Stepwise mutation of a nanobody against a DjlA N-terminal domain-containing protein

The target was a co-chaperone DjlA N-terminal domain-containing protein from Alphaproteobacteria.

Target sequence: MFAALKTKLTSGAKRMQGKTDMLEAVCAASALVAAADGRIEDSEIEAMAKAVSANEILNTAFSAREIEGSITRMIDRANGGRVGQMGLYREIEEVAADPDAELVLMAALDIAEADGTIDDKETAVLDKVATKLGLKLSSYT

Starting nanobody, numbered sequentially along the chain: QVQLQESGGGLVQAGGSLRLSCAVSGITVSTNDMYWYRQAPGKQRELVAIITRKGDPDYADSAKGRFTISRDNTKNTVYLQMDNLKPEDTAVYYCNAHYGVTKYWGQGTQVTVSS

Co-folded model of the target and the binder:
Amino acid sequence: MFAALKTKLTSGAKRMQGKTDMLEAVCAASALVAAADGRIEDSEIEAMAKAVSANEILNTAFSAREIEGSITRMIDRANGGRVGQMGLYREIEEVAADPDAELVLMAALDIAEADGTIDDKETAVLDKVATKLGLKLSSYT
Amino acid sequence: QVQLQESGGGLVQAGGSLRLSCAVSGITVSTNDMYWYRQAPGKQRELVAIITRKGDPDYADSAKGRFTISRDNTKNTVYLQMDNLKPEDTAVYYCNAHYGVTKYWGQGTQVTVSS
Repeated sequence: MFAALKTKLTSGAKRMQGKTDMLEAVCAASALVAAADGRIEDSEIEAMAKAVSANEILNTAFSAREIEGSITRMIDRANGGRVGQMGLYREIEEVAADPDAELVLMAALDIAEADGTIDDKETAVLDKVATKLGLKLSSYT
Repeated sequence: QVQLQESGGGLVQAGGSLRLSCAVSGITVSTNDMYWYRQAPGKQRELVAIITRKGDPDYADSAKGRFTISRDNTKNTVYLQMDNLKPEDTAVYYCNAHYGVTKYWGQGTQVTVSS
């Protein structure tokens, strides 16, 4: 099971190369999860950008510079209240038709799990992300 | 180096219109998300509108239906068309963009709506 999933993630990660919309969707999802309890503080942004850039799915297909630029923009939108967050969910929904759309959810889960236990508010955000992608979060947890 | 310069603010009667401009250099508006914020006296700066790099606009509830964000890629300029202005729209309006991890702001343009 893990070996087959890991193989699918590696193949899909290479297919993401050049797909800026997929990078942005992962960063949007990660920013929304990080903002689940409230505003992401300025002191947290650099560390979060580094953690997102360390994600293997993303750094296989994109440079650290591309990832850091994307997550920084998405954090500001996540901190932009309802207008920012509605726009982030739209970015995620727009990639739902991509054959590799499940990688968005998997990468967001990997990034959230890297910081420790996923709490109830973060789970609710991840469930909404999964729904926007046409997926069920329970299938990946 | 990235520079943002707003213009087009002024005094207008309620119900009137203004068009704000943000001249951008050092980054390309067609490949970056561009933002309009405003700050009224005694209030926190608030996001008003976004135009994403793909050209998709989003609006705060207070702006929907009255404000339109747009851009001209050949002039590297972002616009905020503000129609049916109300006294509560009185604020300094700021253009904002990101490049890498750095945020860039213009100096702002004052909009004053009299009743």

All structures and changes in binding described here were computational predictions, not laboratory measurements.

Step 1. With D33S, predicted affinity fell far below that of the starting design, which remained the parent. Asp33 in CDR1 had packed against target Arg73 and formed salt bridges with Arg73 and Arg77. The variant could not be placed confidently, so the loss of charge pairing with a neutral serine was only an inferred cause.

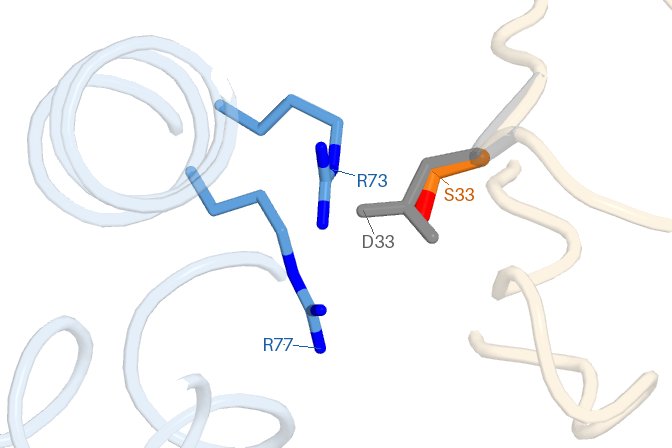
D33S overlaid on the parent's pose near target Arg73 and Arg77, with the old side chain gray, the new one orange and target residues blue. In every panel, a dashed line is a polar contact in that particular model; the description keeps to bonds found in a majority of the models.

Step 2. R53V+Y59F scored level with the parent and was not kept. In CDR2, Arg53 had rested on target Thr20 and paired with Asp21 and Glu24, whereas valine only grazed target Arg73. Binder residue 59 just reached target Val83 with either ring. Either the arginine's salt bridges were dispensable or Y59F offset their loss.

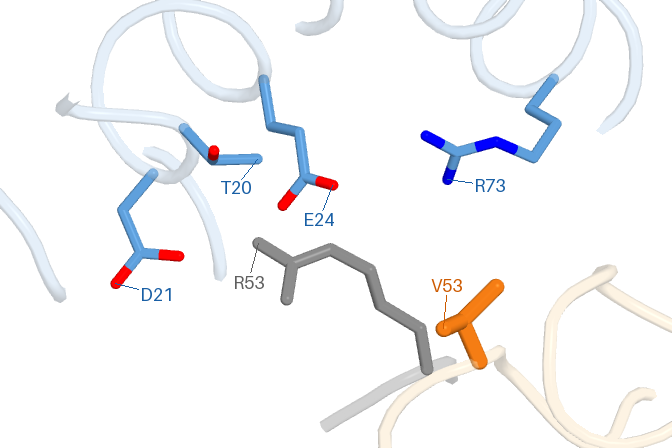
R53V with target Thr20, Asp21, Glu24 and Arg73.

Step 3. R53Y+V101N was expected to be a much weaker binder. It removed the charge facing target Asp21 and Glu24, and put a polar amide where Val101 of CDR3 had lain against target Glu68. No reliable binding mode emerged, and the effects of the mutations could not be separated.

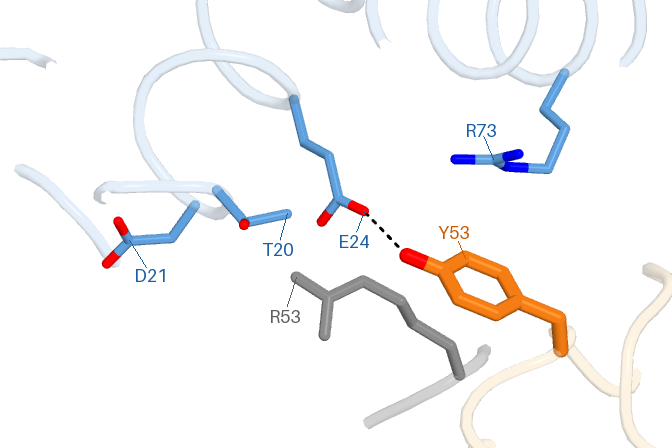
R53Y with target Thr20, Asp21, Glu24 and Arg73.

Step 4. D56R raised predicted affinity sharply and gave the new parent. Asp56 in CDR2 had held a negative charge close to target Glu94. Arginine instead formed salt bridges with target Glu91 and Glu94, hydrogen-bonded to the Gly87 backbone and packed against Arg90. Turning repulsion into attraction apparently outweighed its proximity to the positive target residues Arg77 and Arg90.

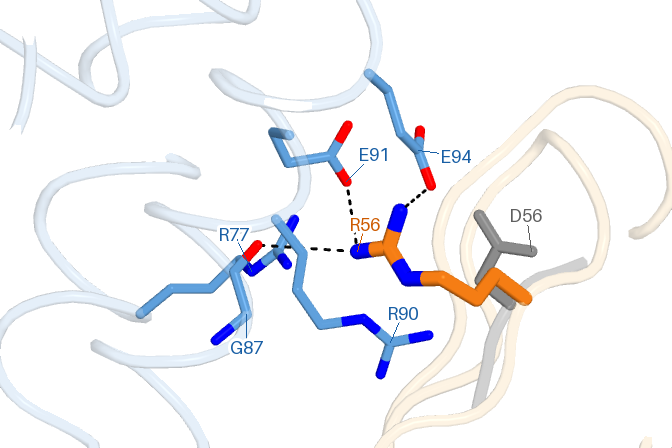
D56R among target Arg77, Gly87, Arg90, Glu91 and Glu94.

Step 5. Y59M was computed to be favorable and was carried forward. The flexible methionine, like the tyrosine before it, made only glancing contact from CDR2 with target Val83, so the contacts did not explain the gain.

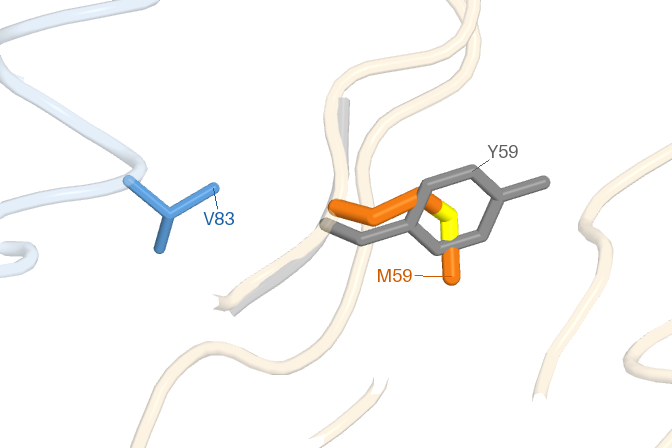
Y59M beside target Val83.

Step 6. H98F+Y99R came out ahead in the prediction and became the parent. In CDR3, Phe98 kept the histidine's packing against target Thr72, Arg73 and Asp76 but lost its hydrogen bond to Asp76, which gained one from framework Tyr37 of the binder. Binder residue 99 had no persistent contact before or after. The more hydrophobic ring may have suited this surface, but neither mutation was tested alone.

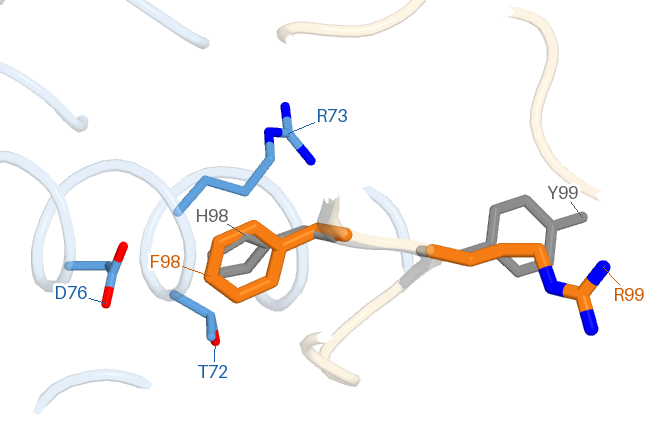
H98F+Y99R with target Thr72, Arg73 and Asp76.

Step 7. V101L left predicted affinity essentially unchanged and was not adopted. Valine had packed against target Glu68 and Thr72, while leucine lay against Glu68 only. A larger aliphatic side chain seemed to offer nothing extra here.

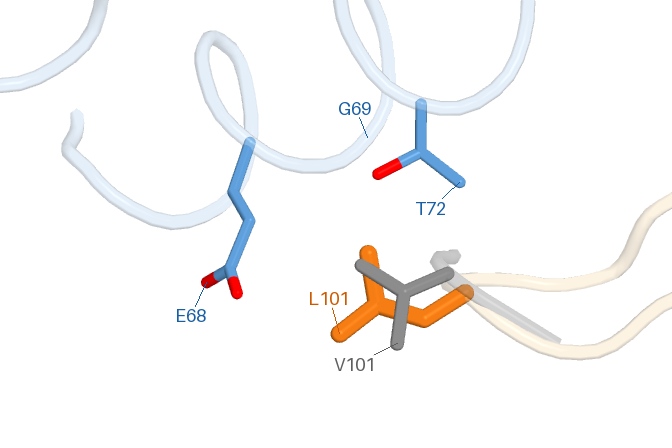
V101L near target Glu68, Gly69 and Thr72.

Step 8. R56E+D58T scored below the parent. Glu56 paired with target Arg90, but gave up the arginine's salt bridges and again placed a negative charge near target Glu94. Also in CDR2, Thr58 traded the aspartate's bridges to target Arg77 and Arg90 for packing against Val83. Binder Asp33 now lay near target Glu91 as well. Poorer charge matching was the likely cause, though each mutation's share was unknown.

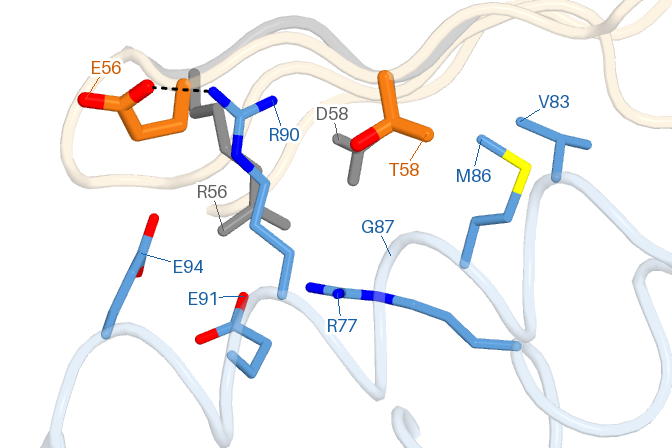
R56E+D58T with target residues including Arg77, Val83, Arg90, Glu91 and Glu94.

Step 9. Predicted affinity fell with R56G. Lacking a side chain, glycine retained none of the arginine's contacts, and binder Ile50 and Asp58 lost their hold on target Arg77. A salt bridge gained between binder Lys54 and target Glu91 did not compensate. This suggested that Arg56 contributed attraction of its own, beyond removing an acid.

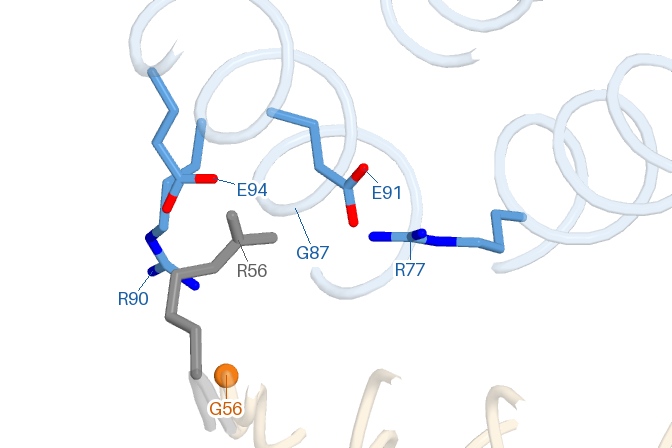
R56G with target Arg77, Gly87, Arg90, Glu91 and Glu94.

Step 10. D33T+R53D was computed to be unfavorable. Neutral Thr33 lost the salt bridge to target Arg77, and Asp53 set a like charge beside target Glu24, formerly a partner of the arginine. Binder Ile50 also disengaged from target Arg77, and binder Lys54 from target Asp21. Either change in charge could have been responsible.

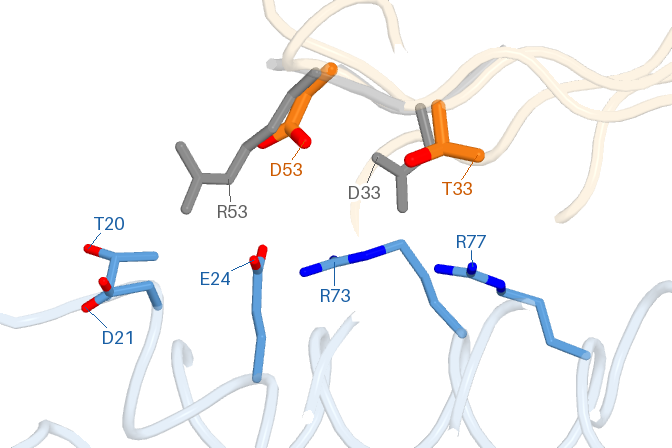
D33T+R53D with target Thr20, Asp21, Glu24, Arg73 and Arg77.

Step 11. R53Q+F98L came out far behind in the prediction. Gln53 made hydrogen bonds to target Glu24 and Arg73 in place of salt bridges, and Leu98 still lay against target Thr72 and Asp76 but no longer Arg73. Nearby contacts shifted too: binder Tyr35 replaced Tyr37 on target Asp76, and binder Ile50 left target Arg77. Losing the charge, the aromatic ring or both may have caused the drop.

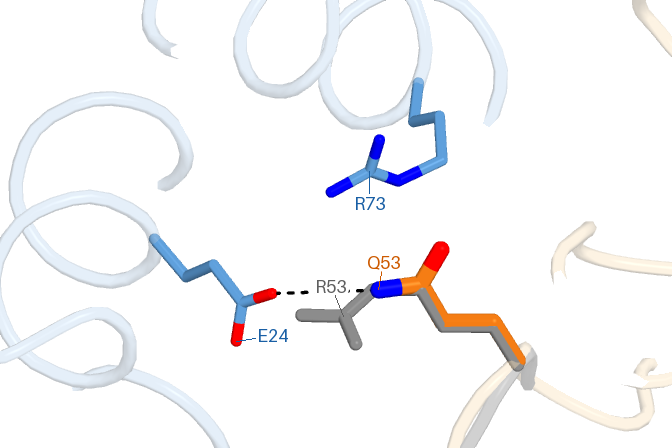
R53Q near target Glu24 and Arg73, with the parent overlaid on the variant's pose.

Step 12. Y35H was computed to be about neutral, and the parent was retained. Tyr35 in CDR1 had leaned on target Arg77, whereas the smaller histidine found no lasting contact. That packing therefore appeared to contribute little.

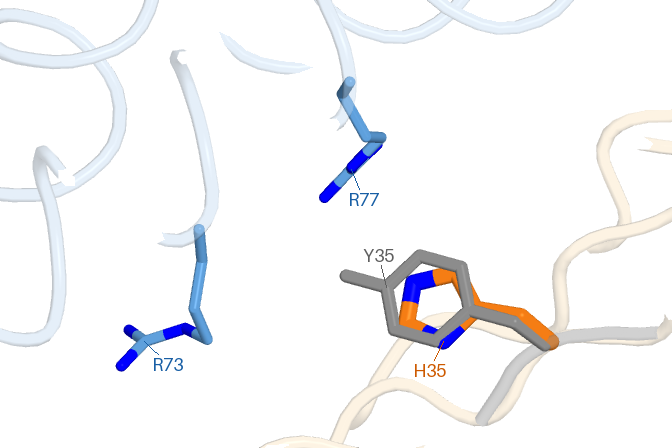
Y35H beside target Arg73 and Arg77.

Step 13. R56Y+D58K scored far below the parent. Tyrosine removed the charge that had paired with target Glu91 and Glu94, and lysine reversed the one that had paired with target Arg77 and Arg90. Repulsion from those arginines was plausible, but the modelled complex was too uncertain to show new contacts.

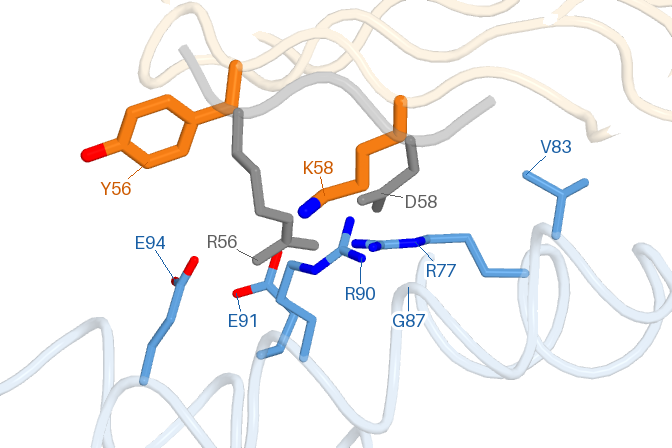
R56Y+D58K with target Arg77, Val83, Gly87, Arg90, Glu91 and Glu94.

Step 14. Predicted affinity held roughly steady with P57S, which was not kept. The backbone of Pro57 in CDR2 had hydrogen-bonded to target Arg90. Serine only brushed that residue, while binder Lys54 gained a salt bridge to target Glu91. These changes may have balanced, or each may have mattered little.

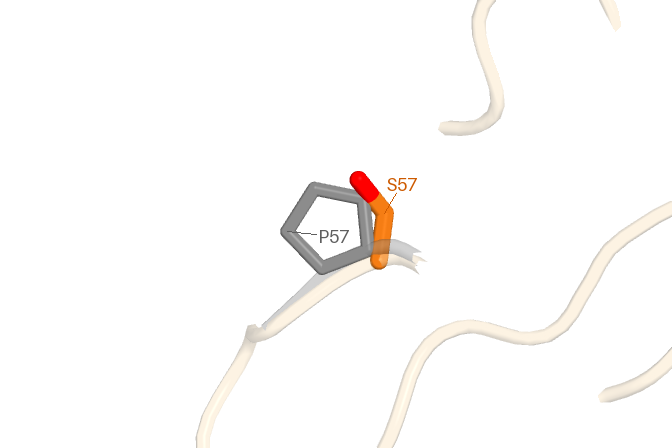
P57S, with no target residue near enough to be drawn.

Step 15. I50H was expected to be a weaker binder. Both side chains packed against target Arg77 from CDR2, but framework Leu47 of the binder lost its contact with target Gly80. The more polar, flat histidine may have fitted less well and disturbed neighboring packing.

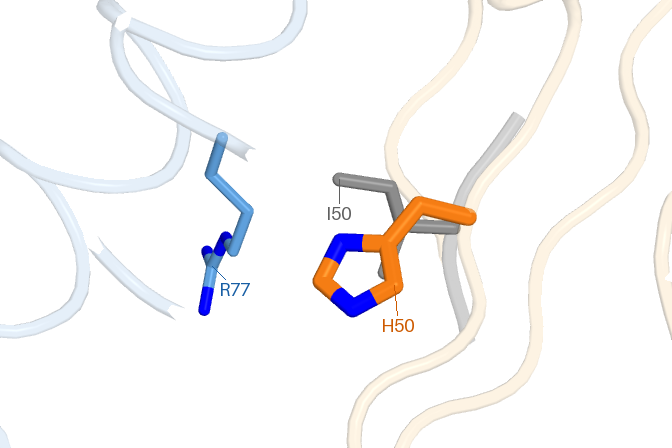
I50H beside target Arg77.

Step 16. R53D+R56Y lowered predicted affinity. Asp53 faced the like charge of target Glu24, and Tyr56 kept only the packing against target Arg90, so neither position formed salt bridges. Binder Lys54 also stopped packing against target Asp21, and binder Asp33 came near target Glu91. Reduced attraction to the target's acidic residues probably accounted for the combined loss.

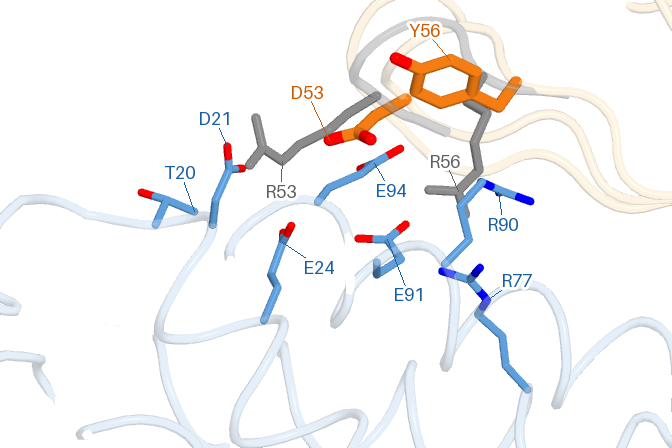
R53D+R56Y with target Thr20, Asp21, Glu24, Arg77, Arg90, Glu91 and Glu94.

Step 17. R53H+V101H was computed to be strongly unfavorable. His53, shorter than arginine and mostly uncharged, scarcely reached target Glu24, while His101 touched target Thr72 but no longer Glu68. Binder Lys54 again lost its packing against target Asp21. Contacts thinned in both loops, and the decline could not be assigned to either mutation.

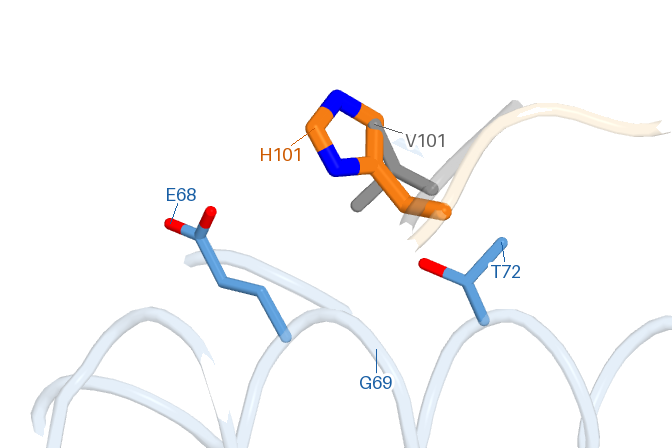
V101H near target Glu68, Gly69 and Thr72.

The best design was the parent established in step 6, carrying D56R+Y59M+H98F+Y99R. It had a confidently modelled interface and a predicted affinity far above that of the starting nanobody.

Final sequence: QVQLQESGGGLVQAGGSLRLSCAVSGITVSTNDMYWYRQAPGKQRELVAIITRKGRPDMADSAKGRFTISRDNTKNTVYLQMDNLKPEDTAVYYCNAFRGVTKYWGQGTQVTVSS

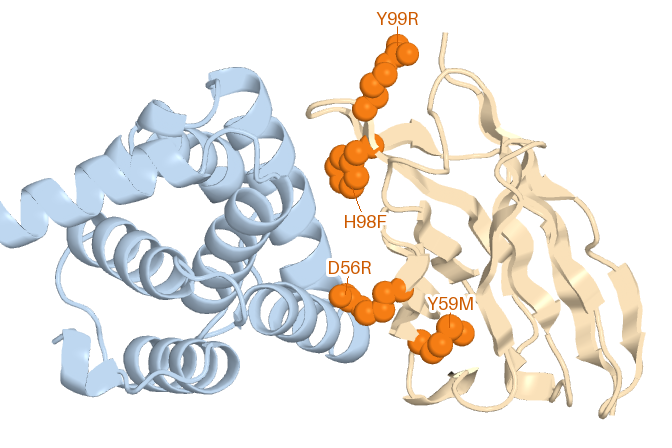
The final complex, with the target pale blue, the binder pale orange and the side chains of D56R+Y59M+H98F+Y99R as orange spheres.

Overall, the predictions favored a binder that matched the mixed charges of the target's helices locally. The clearest preferences were for arginine at binder position 56, reaching target Glu91 and Glu94, and aspartate at binder position 33, facing target Arg77. Paired mutations also supported an acid at position 58, between target Arg77 and Arg90. Binder Lys54, Asp61 and Lys103 formed further salt bridges but were never varied.

Among the binder's nonpolar positions, the predictions favored isoleucine over histidine at 50 and, for unclear reasons, methionine over tyrosine at 59. Phe98, against target Thr72, Arg73 and Asp76, was favored together with binder Arg99. Binder positions 35, 57 and 101 tolerated histidine, serine and leucine, respectively, without gain.

Binder Arg53, opposite target Asp21 and Glu24, seemed safest retained, although it was never mutated alone and valine was tolerated alongside Y59F. The changes to avoid, on these predictions, were removing the charge at binder position 33 or 56, and combinations that placed an acid at 53 or 56 or a base at 58.